Minibinder mutations against a Bdellovibrionales HPt domain

The site on this HPt domain-containing protein from Bdellovibrionales poses a problem of mixed chemistry. Its helices expose aliphatic and aromatic side chains among acidic and basic ones, so a binder has to cover nonpolar surface without leaving buried polar groups unpaired. Every structure and binding verdict here comes from prediction, not measurement.

Target sequence: METSLTETTVDPDIYELVPGFCESRKKDLQALNTHLSANDFNAIAKISHTIKGIARPYGFPTLETLIIQLEKAAKTSDRMTCTKLLTEIDTYFKSYCNS

Starting binder, 94 residues: SLEAAKALRDEILNLIKKGRKIVDKDIDKLEKGDNNVDDLVVELDELKKSMDSVREARKGISDPGQGAIIDNQIDFLNALYRAIKDMIDDILAY

Predicted complex (target, then binder):
């Protein structure tokens, strides 16, 4: 387990902002799971699209990769794939944002 | 001067914090099904004006090291702006 909060090295000034980013994304994961339970794939796709745009600049390129796949799965209403991806995203995110 | 570069870096960090809060408000509206983005449009326009001011102030920074740091921070701020704009545009488009 790495001691860094981010997967890749980011500007030290930006690194100070990562805890706030993490808190916001934890709320997003809760919302995504709620929408999955409700089969609201449109909401999943829209939230995924927004996270996609900011994940890599904050130092989380693997989150970007996973969220791109989640957006795609949501656009085809693929519940099983969305479930697997959200589990992967949760595990990945806990490896960094809880350290 | 180094003072000017430091002040600009502090300003950019404050704008990044503001942009993150706007992203959070966008996602909250999506979660609630709230299609009223009038307040977010205003905030995005204010952010855009501040970013234009930052780009102008950047021109006065001649130190290569400080310039590189500031350019990277501006790139980050641009990524936040685009994410917010894309989401607002999606809500306004049907």
């Amino acid at each position: 387990m790495e001691t860094s909060l981010t997967e890749t090295t980011v500007d030290p000034d930006i690194y100070e902002l990562v805890p706030g980013f993490c808190e916001s994304r934890k709320k997003d994961l809760q919302a995504l799971n709620t929408h999955l339970s409700a089969n609201d794939f449109n909401a999943i796709a829209k939230i995924s699209h927004t996270i996609k745009g900011i994940a890599r600049p904050y130092g989380f390129p693997t989150l970007e990769t996973l969220i791109i796949q989640l957006e795609k799965a949501a656009k085809t209403s693929d519940r099983m794939t969305c479930t697997k991806l959200l589990t992967e995203i949760d595990t990945y995110f806990k490896s960094y944002c809880n350290s | 001067s180094l003072e000017a570069a430091k002040a600009l870096r502090d300003e950019i960090l404050n704008l990044i914090k503001k942009g993150r809060k706007i992203v959070d408000k966008d996602i909250d509206k999506l979660e609630k099904g709230d299609n009223n983005v009038d307040d977010l449009v205003v905030e995005l326009d204010e952010l855009k004006k501040s970013m234009d001011s930052v780009r102008e102030a950047r021109k006065g920074i001649s130190d290569p090291g400080q310039g590189a740091i500031i350019d990277n921070q501006i790139d980050f701020l641009n990524a936040l702006y685009r994410a917010i704009k894309d989401m607002i545009d999606d809500i306004l488009a049907y």

The binder meets the target with helices 1 and 3. Each mutant is made from, and compared with, the template, meaning the best design so far. All mutations are in the binder.

1. The pair p.Ile27Lys and p.Met87Gln is a predicted loser for binding the target. In the template, Ile27 on helix 1 rests against target Asp28, Ile47 and Thr50, and Met87 on helix 3 also meets Thr50. The mutant cannot be placed reliably, so its contacts are unknown. Loss of nonpolar cover is a plausible cause, and the template stays.

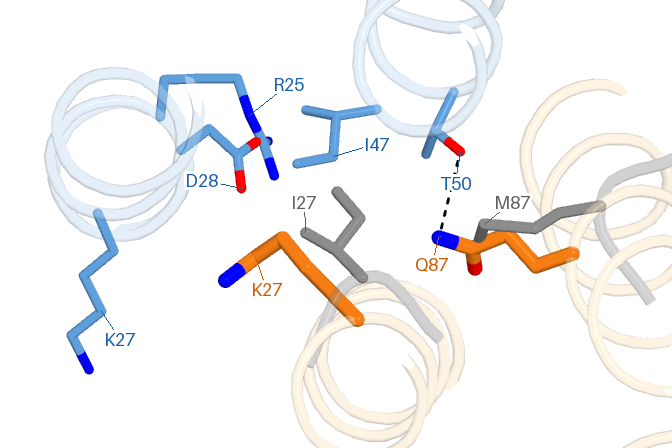
Mutations p.Ile27Lys and p.Met87Gln, with old side chains gray, new ones orange, and target residues, including Asp28, Ile47 and Thr50, blue. In every panel, a dashed line is a polar contact in that particular model; some don't hold up in repeat predictions, and the text doesn't count them.

2. For this binder, combining p.Arg9Glu, p.Ile27Tyr and p.Leu30Ala is predicted to hinder binding. Along the template's helix 1, Arg9 forms a salt bridge with target Asp13, Ile27 covers target Ile47, and Leu30 leans on target Lys46. No dependable pose emerges for the mutant, leaving charge repulsion, crowding and lost packing as possibilities only. None of the mutations is kept.

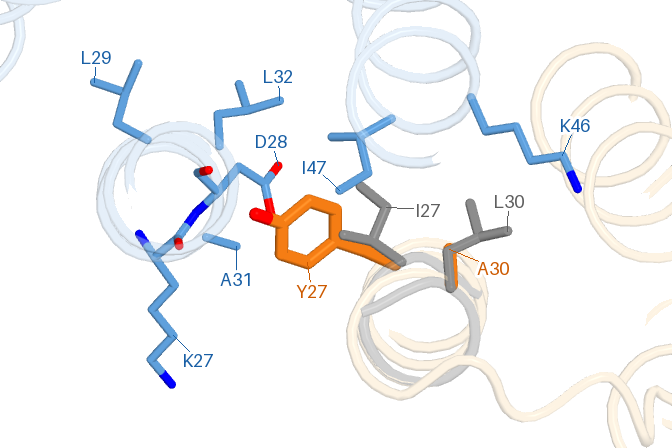
Mutations p.Ile27Tyr and p.Leu30Ala, laid onto the template's pose, near target Asp28, Lys46 and Ile47.

3. Carrying p.Arg9Lys, p.Gln73Met and p.Met87Gln, the binder is expected to bind like the template, which stays. Positions 9 and 73 trade a salt bridge and a hydrogen bond with target Asp13 for glancing contact, while Gln87 gains a hydrogen bond to target Thr50. These effects may offset one another. Tolerance of Gln87 here points suspicion at Lys27 in mutant 1.

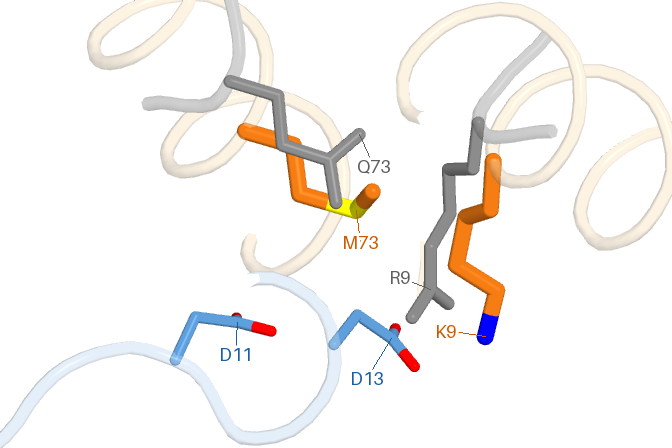
Mutations p.Gln73Met and p.Arg9Lys beside target Asp11 and Asp13.

4. The mutation p.Arg20Ser is a predicted winner by a wide margin. The helix 1 arginine lies against target Gly20, whereas serine hydrogen-bonds to target Tyr58, and binder Ile16 gains contact with target Ile14. A short hydroxyl side chain probably suits this space better than a long cation. This mutant becomes the template.

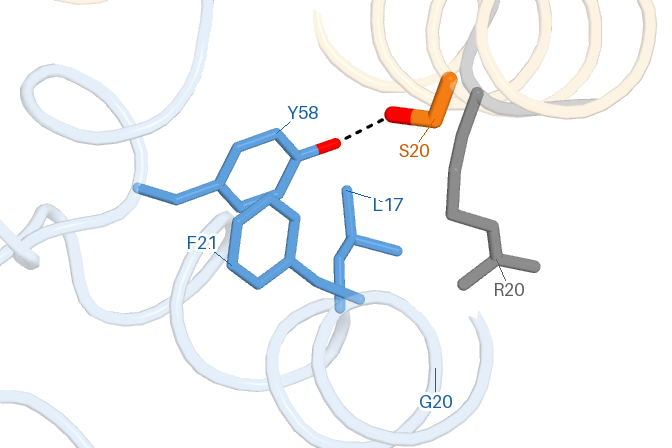
Mutation p.Arg20Ser with target Leu17, Gly20, Phe21 and Tyr58.

5. Together, p.Leu13Lys and p.Glu31Val on helix 1 help predicted binding. Lys13 keeps leucine's contact with target Asp13, reaches target Leu17 and forms a salt bridge with target Glu16. Val31 only brushes the target but removes a carboxylate from beside target Asp28. Either electrostatic change could outweigh the packing lost at binder Ile16 and Ala79. Both mutations enter the template.

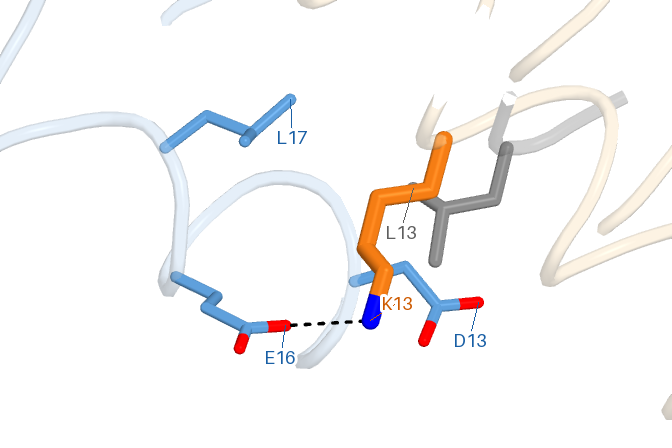
Mutation p.Leu13Lys with target Asp13, Glu16 and Leu17.

6. With p.Leu80Ile, modelled binding is about that of the template. The helix 3 leucine sits against target Ile54, which the β-branched isomer scarcely reaches, and binder Gln73 loses its packing against target Asp11. Neither loss appears costly, and Leu80 stays.

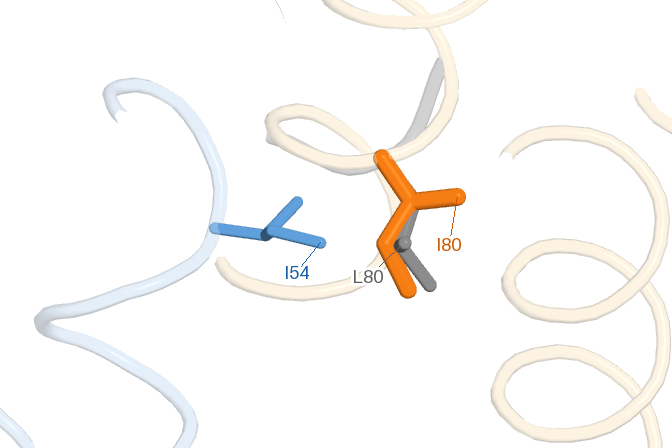
Mutation p.Leu80Ile opposite target Ile54.

7. The mutation p.Asp90Trp rates as neutral for predicted binding. Late in helix 3, aspartate and tryptophan both lie against target Lys46. The large ring finds no additional partner, which may be why it brings no benefit. It is not carried forward.

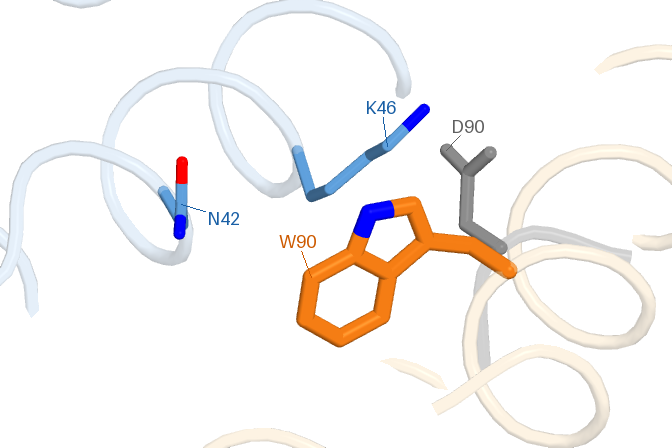
Mutation p.Asp90Trp near target Asn42 and Lys46.

8. For this binder, p.Ala79Ser is computed to be binding-neutral. Either helix 3 residue merely grazes target Gly53, Ile54 and Pro57, and the hydroxyl gains no hydrogen bond across the interface. Binder Gln73 again loses its packing against target Asp11 without evident cost. The template is unchanged.

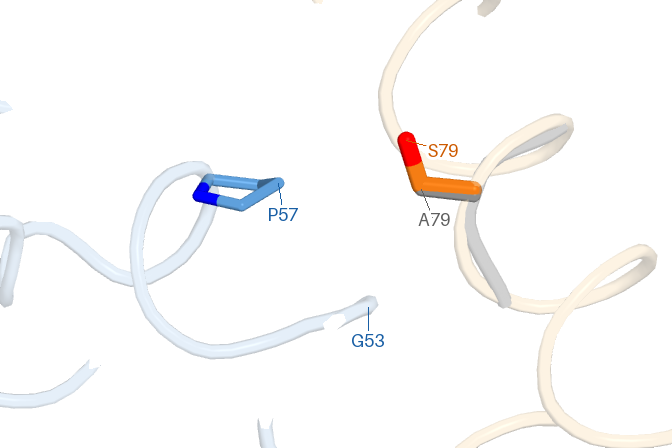
Mutation p.Ala79Ser near target Gly53 and Pro57.

9. Carrying p.Ala79Phe and p.Asp86Gln on helix 3, the binder is predicted to bind worse than the template. Phe79 settles against target Pro57 and binder Ile16 regains target Ile14, but Gln86 gives up aspartate's hydrogen bond and packing with target His49. Binder Lys13, Leu80 and Asp90 also lose packing. The missing bond or a shift forced by the ring could be responsible, and both mutations are dropped.

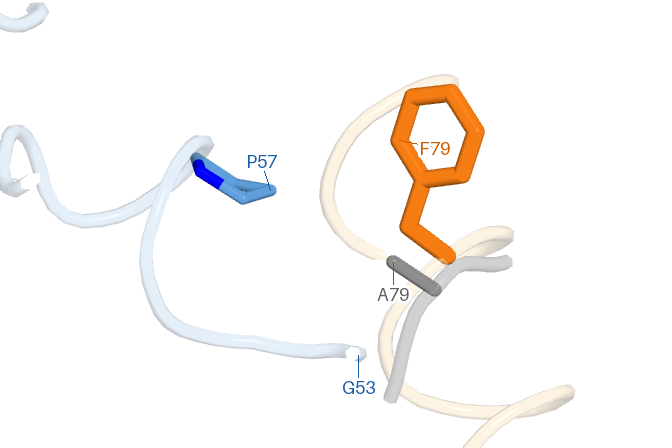
Mutation p.Ala79Phe near target Gly53 and Pro57.

10. The pair p.Gln73Asn and p.Tyr94Gln comes out a loser for computed binding. Gln73 hydrogen-bonds to target Asp11 and Asp13, while the shorter asparagine reaches only Asp13. At the binder's C terminus, Gln94 skims target Lys46, where tyrosine has no lasting contact. Binder Lys13 and Asp90 lose packing too. Reduced reach at 73 is a reasonable explanation, though it is not isolated. The template stands.

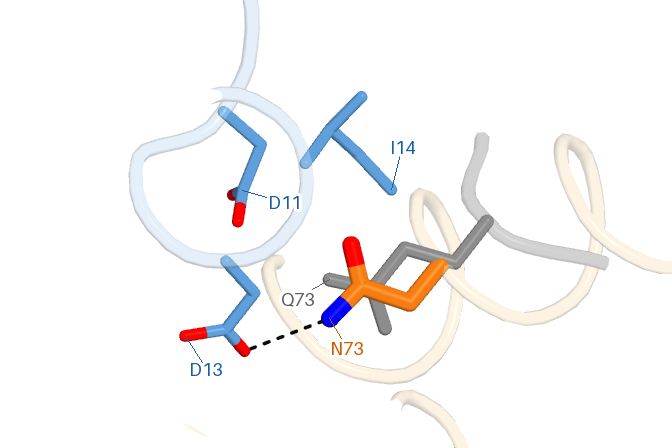
Mutation p.Gln73Asn with target Asp11, Asp13 and Ile14.

11. In combination, p.Lys17Phe, p.Ile27Asn and p.Phe76Ile hinder modelled binding. Phe17 meets target Leu17 just as lysine does. Asn27 hydrogen-bonds to target Asp28 but abandons target Ile47 and Thr50. Ile76 holds target Ile14 and Pro57 but loses Tyr58, which also loses its bond to binder Ser20. Thinner nonpolar packing probably contributes, and none of these mutations is retained.

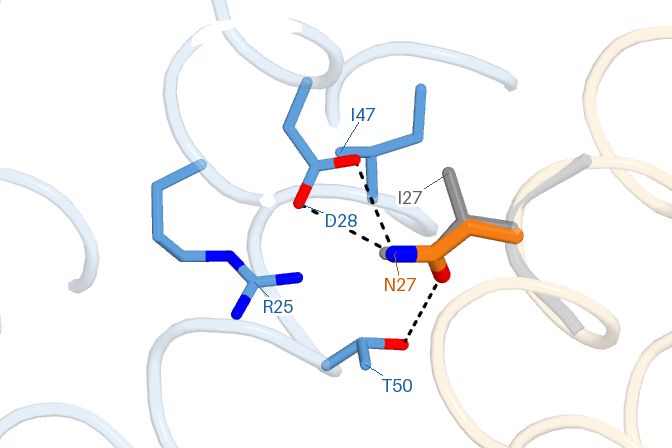
Mutation p.Ile27Asn with target Arg25, Asp28, Ile47 and Thr50.

12. With p.Ser20Gly, the binder is expected to bind far worse than the template. Glycine cannot supply serine's hydrogen bond to target Tyr58 and makes no persistent contact, and the binder adopts a different pose. The hydroxyl may help set the binder's position, although glycine could also destabilize helix 1. Ser20 stays.

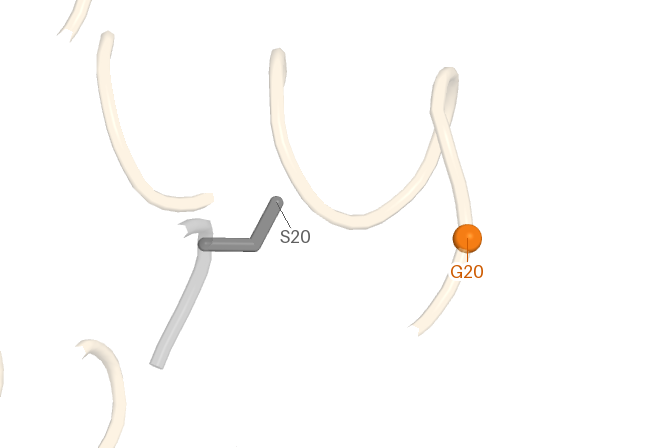
Mutation p.Ser20Gly, with the old binder laid onto the new pose and no target residue close enough to draw.

13. The mutation p.Asp90Glu counts as neutral for predicted binding. The longer acid keeps both the charge and the contact with target Lys46, so little changes locally. Packing between binder Gln73 and target Asp11 lapses, as in other neutral mutants. The template remains.

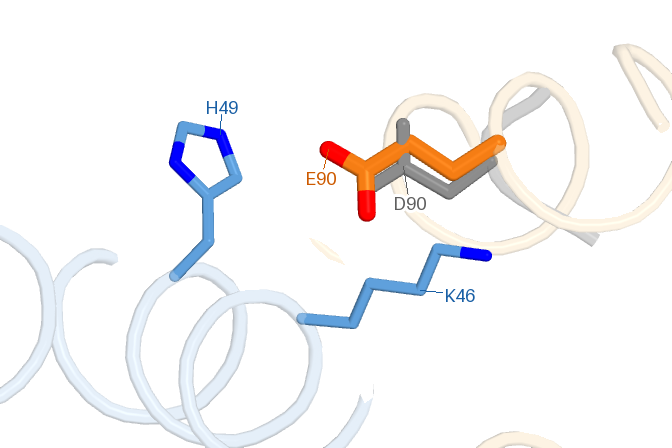
Mutation p.Asp90Glu near target Lys46 and His49.

14. For this binder, p.Asp26Leu, p.Asp90Ile and p.Tyr94Gln together help predicted binding greatly. Leu26 on helix 1 lightly touches target Thr50, replacing an acid with no stable target contact. Position 90 moves its packing from target Lys46 to His49, and Gln94, unlike tyrosine, hydrogen-bonds to that lysine. Binder Val31 gains packing with target Ala31 and a backbone hydrogen bond to target His35, and binder Ala83 meets target Gly53, though Lys13 packs less against target Glu16. Exchanging two acids for nonpolar residues may let this end seat more closely, but no single mutation can take the credit. All three enter the template.

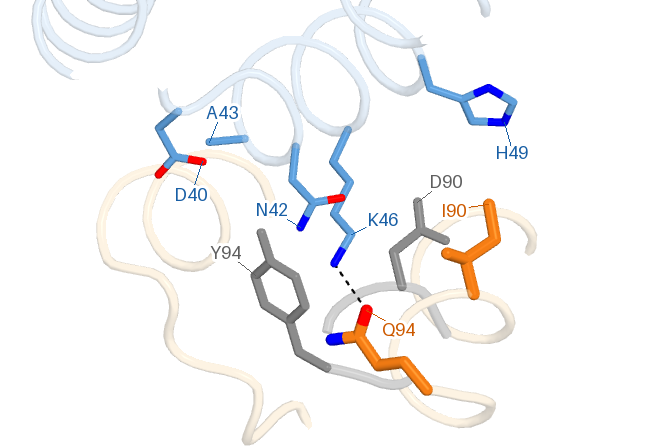
Mutations p.Asp90Ile and p.Tyr94Gln near target Ala43, Lys46 and His49.

15. Carrying p.Ala83Leu, the binder is predicted to bind like the template. Both helix 3 residues rest on target Gly53. Elsewhere, packing is gained with target Asp13, Glu16 and Thr50 and lost with target Ile54 and Lys46, suggesting that the added bulk only redistributes contact. Ala83 stays.

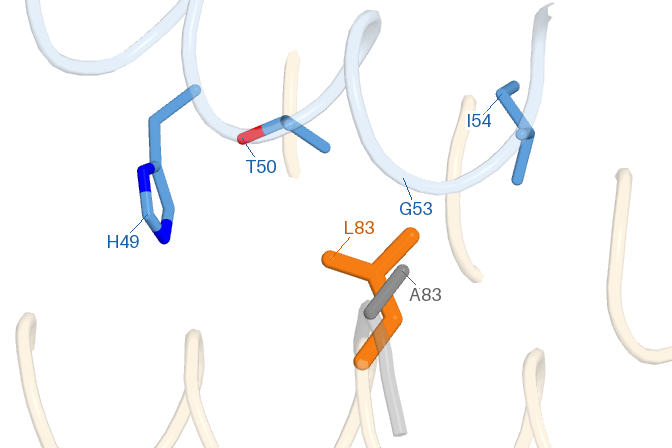
Mutation p.Ala83Leu with target His49, Thr50, Gly53 and Ile54.

16. The helix 1 pair p.Ser20Gly and p.Val23Phe is a loser for modelled binding. Phe23 presses against target Arg25, Thr50 and Ile54, which valine hardly reaches, but Gly20 again forfeits the bond to target Tyr58. Binder Ile27 and Leu80 lose packing, and Val31 loses its bond to target His35. The added contacts apparently cannot make up for these losses, so the template is kept.

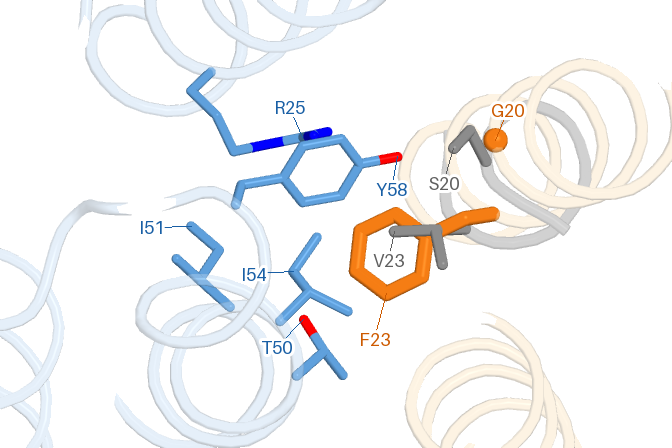
Mutations p.Val23Phe and p.Ser20Gly with target Arg25, Thr50, Ile54 and Tyr58.

17. Together, p.Ile69Asn, p.Asp86Leu and p.Met87Arg on helix 3 severely hinder predicted binding. Position 69 remains at the fringe of target Asp11. Leu86 replaces a hydrogen bond to target His49 with packing, while Arg87 keeps methionine's contacts with target Lys46 and His49 and bonds to the histidine. Binder Val31 and Gln94 lose their hydrogen bonds to the target. Removing an acid and adding a cation near target Lys46 may be unfavorable, but the effects are not separated. None is kept.

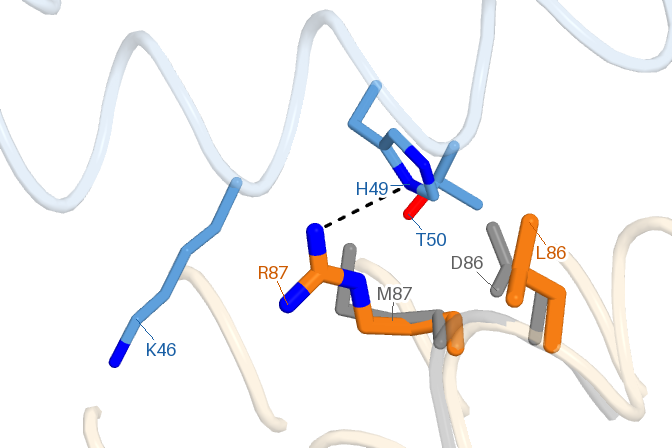
Mutations p.Met87Arg and p.Asp86Leu with target Lys46, His49 and Thr50.

The best design is mutant 14, which ranks far above the start and has a confidently predicted interface. It carries p.Leu13Lys, p.Arg20Ser, p.Asp26Leu, p.Glu31Val, p.Asp90Ile and p.Tyr94Gln.

Final sequence: SLEAAKALRDEIKNLIKKGSKIVDKLIDKLVKGDNNVDDLVVELDELKKSMDSVREARKGISDPGQGAIIDNQIDFLNALYRAIKDMIDIILAQ

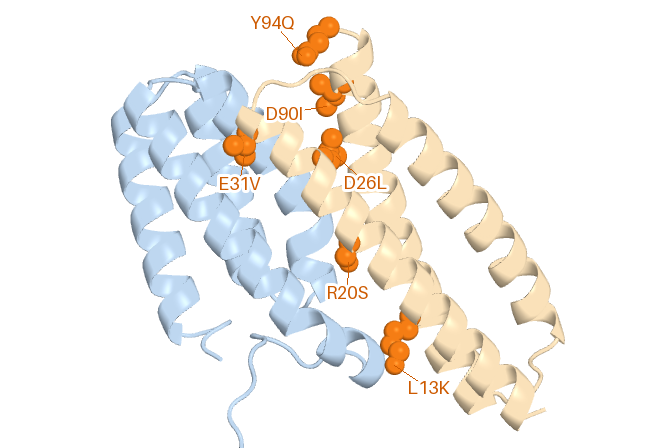
The whole final complex, with the target pale blue, the binder pale orange, and side chains that differ from the start as orange spheres.

The predictions most clearly favor serine at binder position 20, bonded to target Tyr58, over either arginine or glycine. Around it they favor nonpolar cover, with Ile27 against target Ile47 and Thr50, and Phe76 against target Ile14, Pro57 and Tyr58, although that evidence comes from combined mutations. The favored polar partners, also judged in combinations, are Lys13 for target Glu16, Gln73 for target Asp11 and Asp13, and Asp86 for target His49. Nonpolar residues at 26, 31 and 90, with Gln94 reaching target Lys46, complete the preferred surface.

The predictions argue against an acid beside target Asp28, polar replacements at binder position 27, and added positive charge near target Lys46 and His49. Extra bulk alone at binder position 83 or 90 brings no expected gain.